# Reshaping a nanobody against a ketopantoate reductase family protein

A lysine, long, greasy along its stem and charged at its tip, sits on a helix of our target, a ketopantoate reductase family protein from Staphylococcus caprae. What should a nanobody (VHH) offer it and its neighbours? Every structure and outcome here is computed, and nothing has been measured.

The target sequence, possibly a single domain, is: MQKALSPIGGISISENLPGTKWAKLIINSAFSGMSAATGGTYGDVVDNDTGAKAALYAINEVINVGKSAGIEFVSLSVLDYKYFEEITNVEKQIDEMREMIKHSRSLEASMLQDLQKQRPTEIDYINGIVTKLGKENNVNTPVNDLIVEIVSDAQNQKTVPDFNESIEKFKSVVE

The starting nanobody is: QVQLVESGGGLVQPGRSLRLSCAASGYTISDLSIAWYRQAPGKQRELVASIWDDFGIVYADSVKGRFTISRDNGKNTVYLQMNSLKPEDTAVYYCNVEGTDYWGQGTQVTVSS

This is the structural model for those sequences.
Amino acid sequence: MQKALSPIGGISISENLPGTKWAKLIINSAFSGMSAATGGTYGDVVDNDTGAKAALYAINEVINVGKSAGIEFVSLSVLDYKYFEEITNVEKQIDEMREMIKHSRSLEASMLQDLQKQRPTEIDYINGIVTKLGKENNVNTPVNDLIVEIVSDAQNQKTVPDFNESIEKFKSVVE
Amino acid sequence: QVQLVESGGGLVQPGRSLRLSCAASGYTISDLSIAWYRQAPGKQRELVASIWDDFGIVYADSVKGRFTISRDNGKNTVYLQMNSLKPEDTAVYYCNVEGTDYWGQGTQVTVSS
Repeated sequence: MQKALSPIGGISISENLPGTKWAKLIINSAFSGMSAATGGTYGDVVDNDTGAKAALYAINEVINVGKSAGIEFVSLSVLDYKYFEEITNVEKQIDEMREMIKHSRSLEASMLQDLQKQRPTEIDYINGIVTKLGKENNVNTPVNDLIVEIVSDAQNQKTVPDFNESIEKFKSVVE
Repeated sequence: QVQLVESGGGLVQPGRSLRLSCAASGYTISDLSIAWYRQAPGKQRELVASIWDDFGIVYADSVKGRFTISRDNGKNTVYLQMNSLKPEDTAVYYCNVEGTDYWGQGTQVTVSS
């Protein structure tokens, strides 16, 4: 295969499947994770001020962990990771995040559907990858940590998180 | 190693339709963002459409309403349905795993009256 787009850094783009998978992990951790952790749709999450901040901070945590692990992130047509590399204007960055998911607002994450059906979720392979690698590289992931805690507890107890109850928990990690 | 093979190009008159296929092997496309690009002679390669699993279908403004991207995970294949073709759509069409250097070899689409 031949190089077609600009190379980034010292890694050939043709070898950078990890960067592509981690770009997808940004969205899965933030939106699928928050949907499962709150019991809400993607729209329910981003329309709540605390939920939106949590999702934004979860995005940033994934980027920071990936960089600490040597991941060369790539931009996708739906997601330019560079816009979320630093949290500089929360309200504007939340607006950009809402625009990104505008066509998926009614979507319930597959992990939320798993909880509703009392099935095991993929929490350990989505948010759990981020928290584990963050710990190994000394990168704090407080929002992703809480997502893992809530979803794992719900999975073990065969329950579905309550939106308002979960949102109250997330306030402690977005203030 | 991901390999992509495009097919379905050809010579057609304006207003007609073509369906391009991008068959992938070596990896399951459900985990990937797949895009169609095109390159006309003397011009830069440009995005036509992309498809992502959860909420990502993107179209270039020039093709909105005329082209539809879709995928069949069972065949590990992405499609581009091109309706109401115009001479300006003449190009080599490539599929790509977004963010990587995995490209097909391209398929020629020529729209000529």

That lysine is target K24. Numbering runs sequentially along each chain, without an antibody scheme. Each variant is made from, and compared with, the best design so far, called the parent. Swaps are always in the binder.

## S33->V

Problem: S33, in CDR1, rests against target L76. What happens if it becomes valine?

Solution: The variant is a better predicted binder and becomes the parent. The pose shifts, and V33 meets target K24 instead, plausibly suiting its hydrocarbon stem. Binder D53 gains a salt bridge to K24, new packing reaches target I11 and S12, and binder V58 leaves target S77.

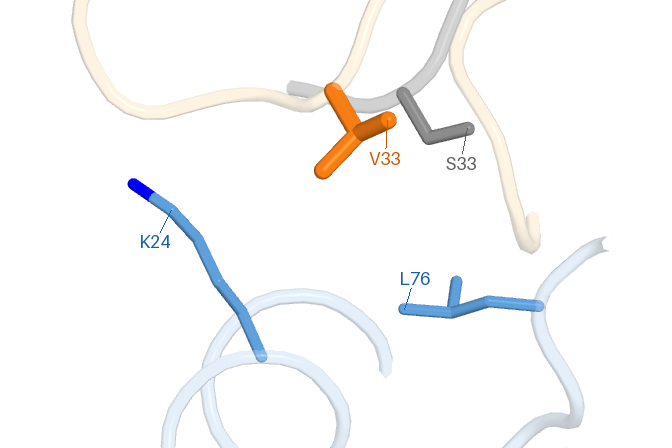
S33->V beside target K24 and L76, with the old side chain gray, the new one orange and target residues blue. Here and below, any dashes link polar atoms that lie close in one sampled model; some don't hold up in repeat predictions, and the text doesn't count them.

## Y27->W

Problem: Y27, in CDR1, lies against target L17 and hydrogen-bonds to K21. How does tryptophan compare?

Solution: It ranks worse, so tyrosine stays. W27 finds no lasting contact, and a shifted pose gives up the new salt bridge and the packing on I11 and S12. Tryptophan lacks an oxygen to accept the lysine's hydrogen bond, which may be the cause.

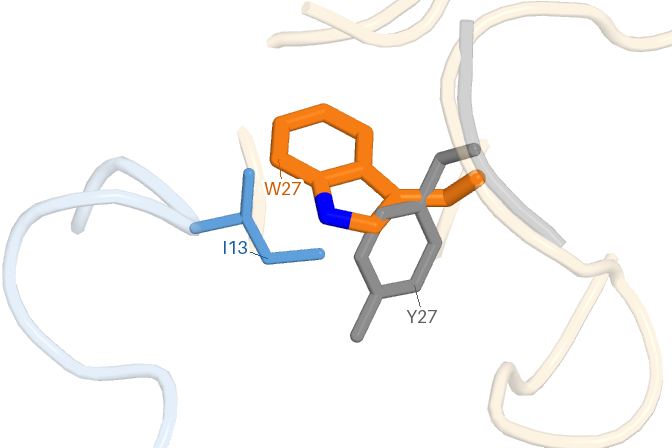
Y27->W near target I13, with the old binder laid onto the new pose.

## W52->G/G56->P

Problem: In CDR2, W52 covers target I27, L76 and V78, while G56 grazes L107. What follows from glycine at 52 and proline at 56?

Solution: This is a far better predicted binder, and both swaps carry forward. The pose shifts: G52 only brushes target K24, P56 sits on V78, and binder F55 now occupies the patch W52 covered. Binder D53 trades its K24 salt bridge for a hydrogen bond involving the backbone. Less bulk and a stiffer turn may let the loop settle closer, but neither swap can be credited alone.

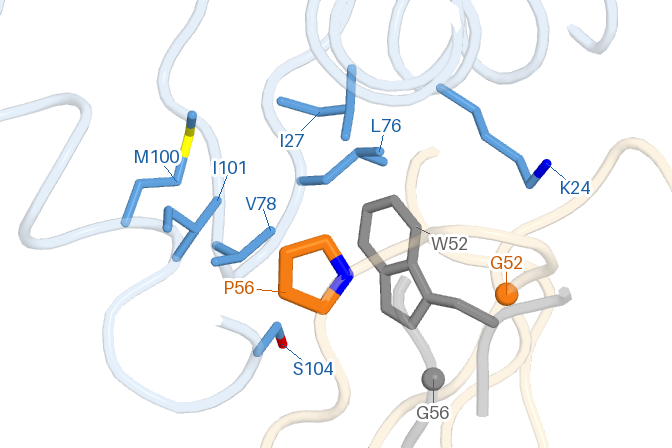
W52->G/G56->P among target K24, I27, L76, V78, M100, I101 and S104.

## F55->K

Problem: F55, in CDR2, nestles among target K24, I27, L76 and V78. What does lysine do there?

Solution: The variant ranks far worse and is dropped. No reliable pose emerges, so its contacts are unknown. Presumably a positive charge is a poor match for a greasy patch bordered by another lysine.

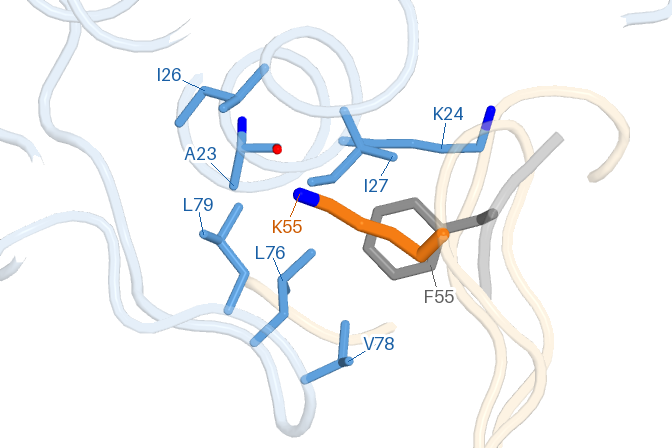
F55->K near target K24, I27, L76 and V78, with the variant laid onto the parent's pose.

## Y27->E

Problem: Y27 now touches target L17 and K21, still hydrogen-bonding to the latter. What about glutamate?

Solution: Glutamate makes a better predicted binder, the new parent. E27 keeps the L17 contact and forms a salt bridge with K21, while binder D31 loses its own bridge to that lysine and binder L32 packs against it. Taken with tryptophan, this suggests that a partner for K21 matters more than a ring.

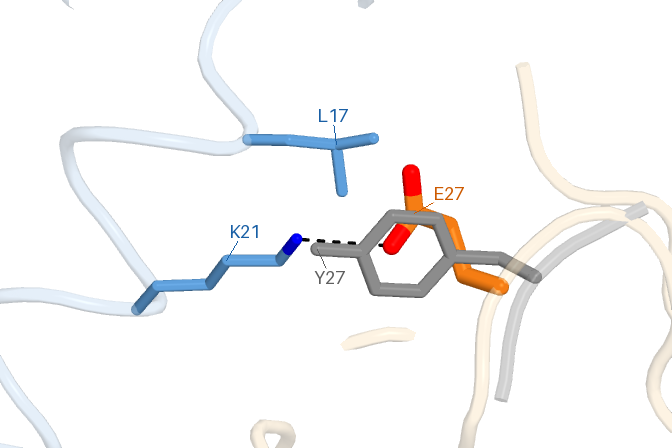
Y27->E with target L17 and K21.

## D54->S

Problem: D54, in CDR2, makes backbone hydrogen bonds to target N28 and Y42, touches S32 and A109, and hydrogen-bonds to both the backbone and side chain of S110. How does serine fare?

Solution: It ranks worse, and aspartate remains. S54 keeps the bonds to N28, Y42 and the S110 backbone, but loses the packing and the bond to the S110 hydroxyl. It seems too small to complete the network.

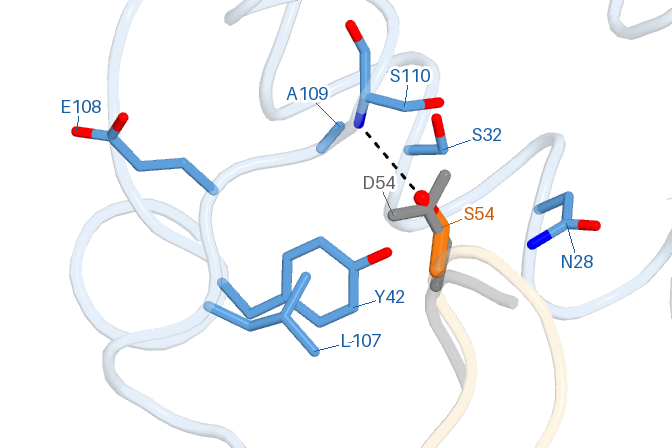
D54->S among target N28, S32, Y42, A109 and S110.

## E98->T

Problem: E98, in CDR3, makes a backbone hydrogen bond to target T20, leans on L76, and hydrogen-bonds to the backbone and side chain of S77. What changes with threonine?

Solution: The result is a poorer predicted binder, and it is set aside. T98 holds T20 and L76 but loses both bonds to S77, probably for lack of glutamate's reach and paired oxygens.

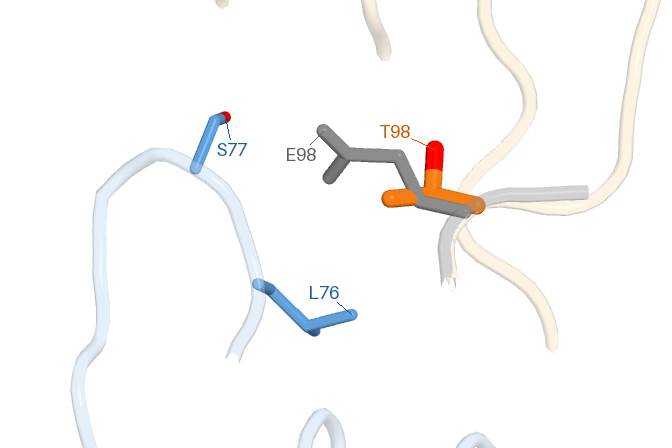
E98->T beside target L76 and S77.

## D54->Y

Problem: D54 is still linked to target N28, Y42 and S110. What happens with tyrosine?

Solution: The ranking is far worse, so the parent stands. Y54 packs against target N28, S32, S110, E122 and I126, yet keeps only the hydrogen bond to N28, and binder P56 leaves V78. As with serine, aspartate's polar fit appears to be what is missing, and added bulk does not replace it.

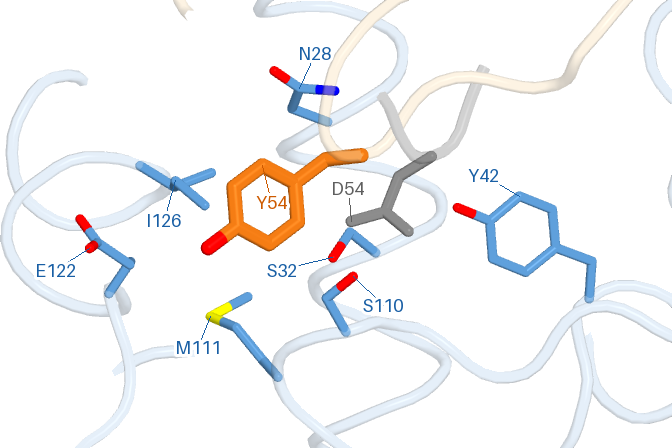
D54->Y among target N28, S32, Y42, S110, E122 and I126.

## S30->D

Problem: S30, in CDR1, makes a backbone hydrogen bond to target K24. What does aspartate do here?

Solution: The variant ranks about the same and is not adopted. D30 only skims K24, without the hydrogen bond or a salt bridge. The contacts do not explain why the lost bond costs so little.

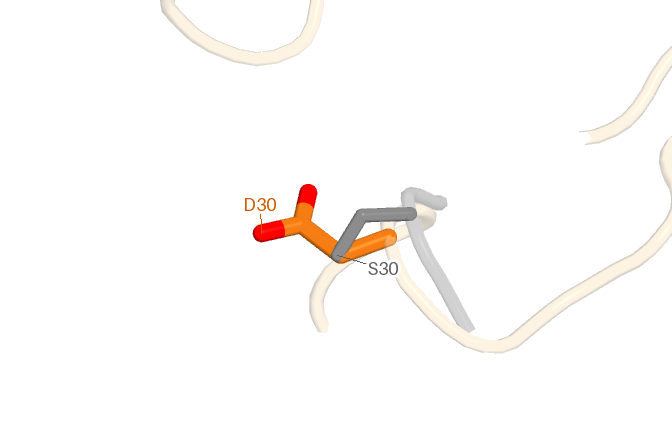
S30->D, with no target residue close enough to be drawn.

## L32->V

Problem: L32, in CDR1, rests on target K21. How does the shorter valine compare?

Solution: Predicted binding is essentially unchanged, and leucine stays. V32 still reaches K21, and binder E27 adds packing there. Either nonpolar side chain seems adequate.

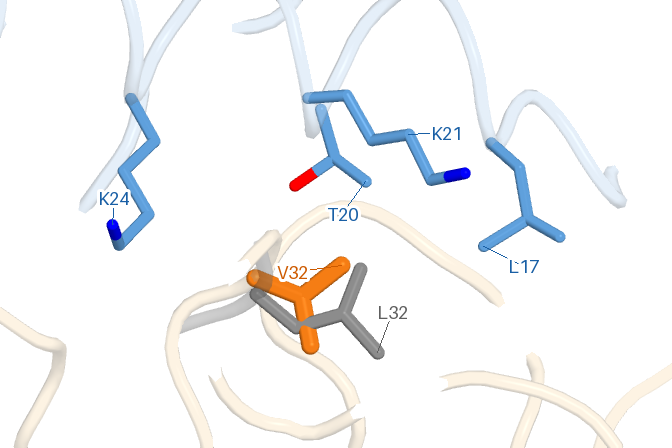
L32->V near target L17, T20, K21 and K24.

## D31->S

Problem: D31, in CDR1, lies against target K21. What follows from serine?

Solution: It ranks level with the parent, which is kept. S31 makes only faint contact with K21 and K24. With binder E27 already pairing with K21, this second acid may be dispensable.

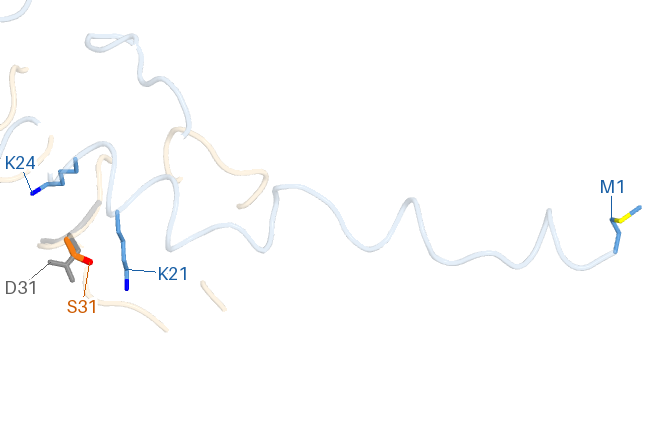
D31->S near target M1, K21 and K24.

## F55->Y/V97->I

Problem: F55 sits on target K24, I27, L76 and V78, while V97, in CDR3, grazes L17 and T20. What do tyrosine and isoleucine do together?

Solution: The ranking hardly moves, and neither swap is kept. Y55 retains all but L76, I97 packs on L17, and binder D101 gains a backbone-to-backbone hydrogen bond with target S14. Keeping a ring at 55 seems tolerable, though opposing effects could be cancelling.

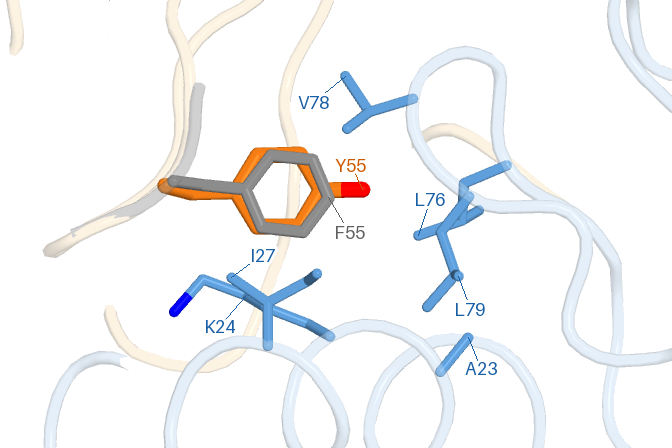
F55->Y, one of the two swaps, near target K24, I27, L76 and V78.

## P56->Q

Problem: P56, in CDR2, lies on target V78. What happens with glutamine?

Solution: This variant is a far poorer predicted binder, so proline stays. Q56 touches I27 and V78, binder F55 gains target Y42 and S104, and binder S50 bonds to S77. However, binder D53 loses its backbone hydrogen bonds to K24 and N28, and D54 loses its bond to N28. Proline's ring probably holds the loop in shape for those bonds.

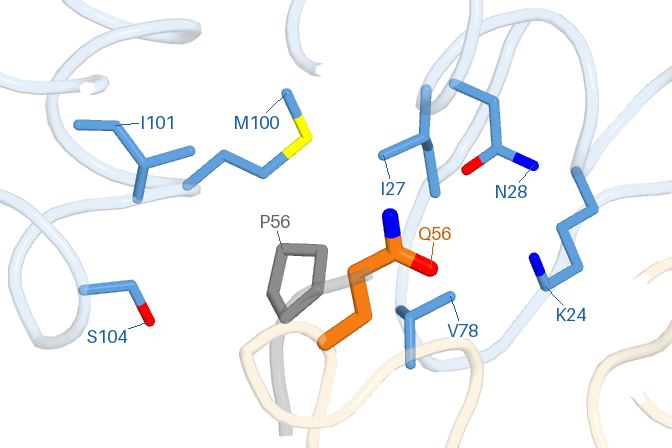
P56->Q among target K24, I27, N28 and V78.

## D31->S/V58->Y

Problem: D31 touches target K21, and V58, in CDR2, brushes S77 and V78. How do serine and tyrosine fare together?

Solution: The pair ranks about the same and is not carried forward. S31 contacts K21, and Y58 packs on V78. Since D31->S alone was neutral, the added ring apparently contributes little.

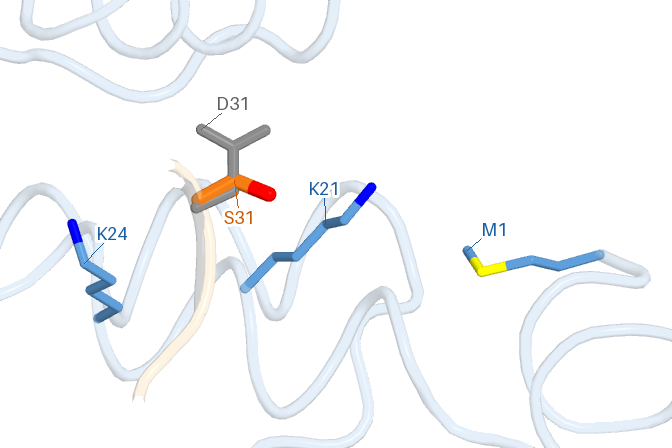
D31->S, one of the two swaps, near target M1, K21 and K24.

## E98->L

Problem: E98 still links target T20, L76 and S77. What does leucine do in its place?

Solution: It ranks far worse and is discarded. L98 keeps only L76, and binder T100, D101 and Y102 lose target T20, S14 and L17, respectively. Like threonine, leucine misses S77, suggesting that those hydrogen bonds help anchor CDR3.

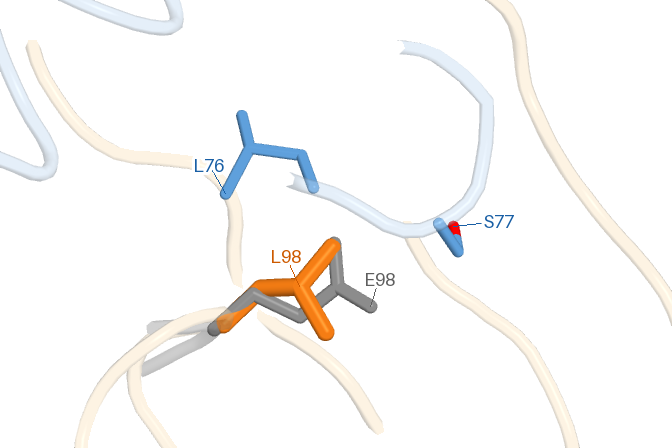
E98->L beside target L76 and S77.

## The best design

The best design carries Y27->E/S33->V/W52->G/G56->P. It is a far better predicted binder than the start, with a confidently modelled interface.

Its sequence is: QVQLVESGGGLVQPGRSLRLSCAASGETISDLVIAWYRQAPGKQRELVASIGDDFPIVYADSVKGRFTISRDNGKNTVYLQMNSLKPEDTAVYYCNVEGTDYWGQGTQVTVSS

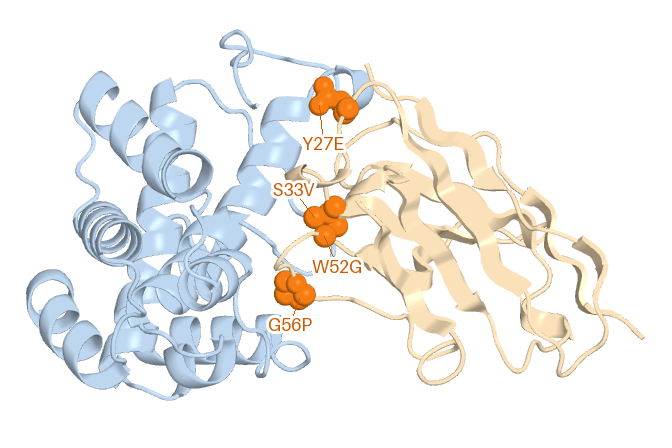
The final complex, with the target pale blue, the binder pale orange and side chains that differ from the start as orange spheres.

## What this target wants

The predictions favor an interface carried by CDR2 and supported on either side. Binder position 54 suits aspartate, bonding to target N28, Y42 and S110. Position 55 suits an aromatic ring on the patch formed by K24, I27, L76 and V78. Proline at 56, introduced with glycine at 52, appears to shape this loop.

In CDR1, the predictions favor glutamate at 27 for target K21 and valine at 33 against K24. In CDR3, they favor glutamate at 98 for S77. Positions 30, 31, 32 and 58 seem tolerant of the swaps tried.

They disfavor tryptophan at 27, lysine at 55, glutamine at 56, and replacements at 54 or 98 that give up hydrogen bonds, even when new packing appears.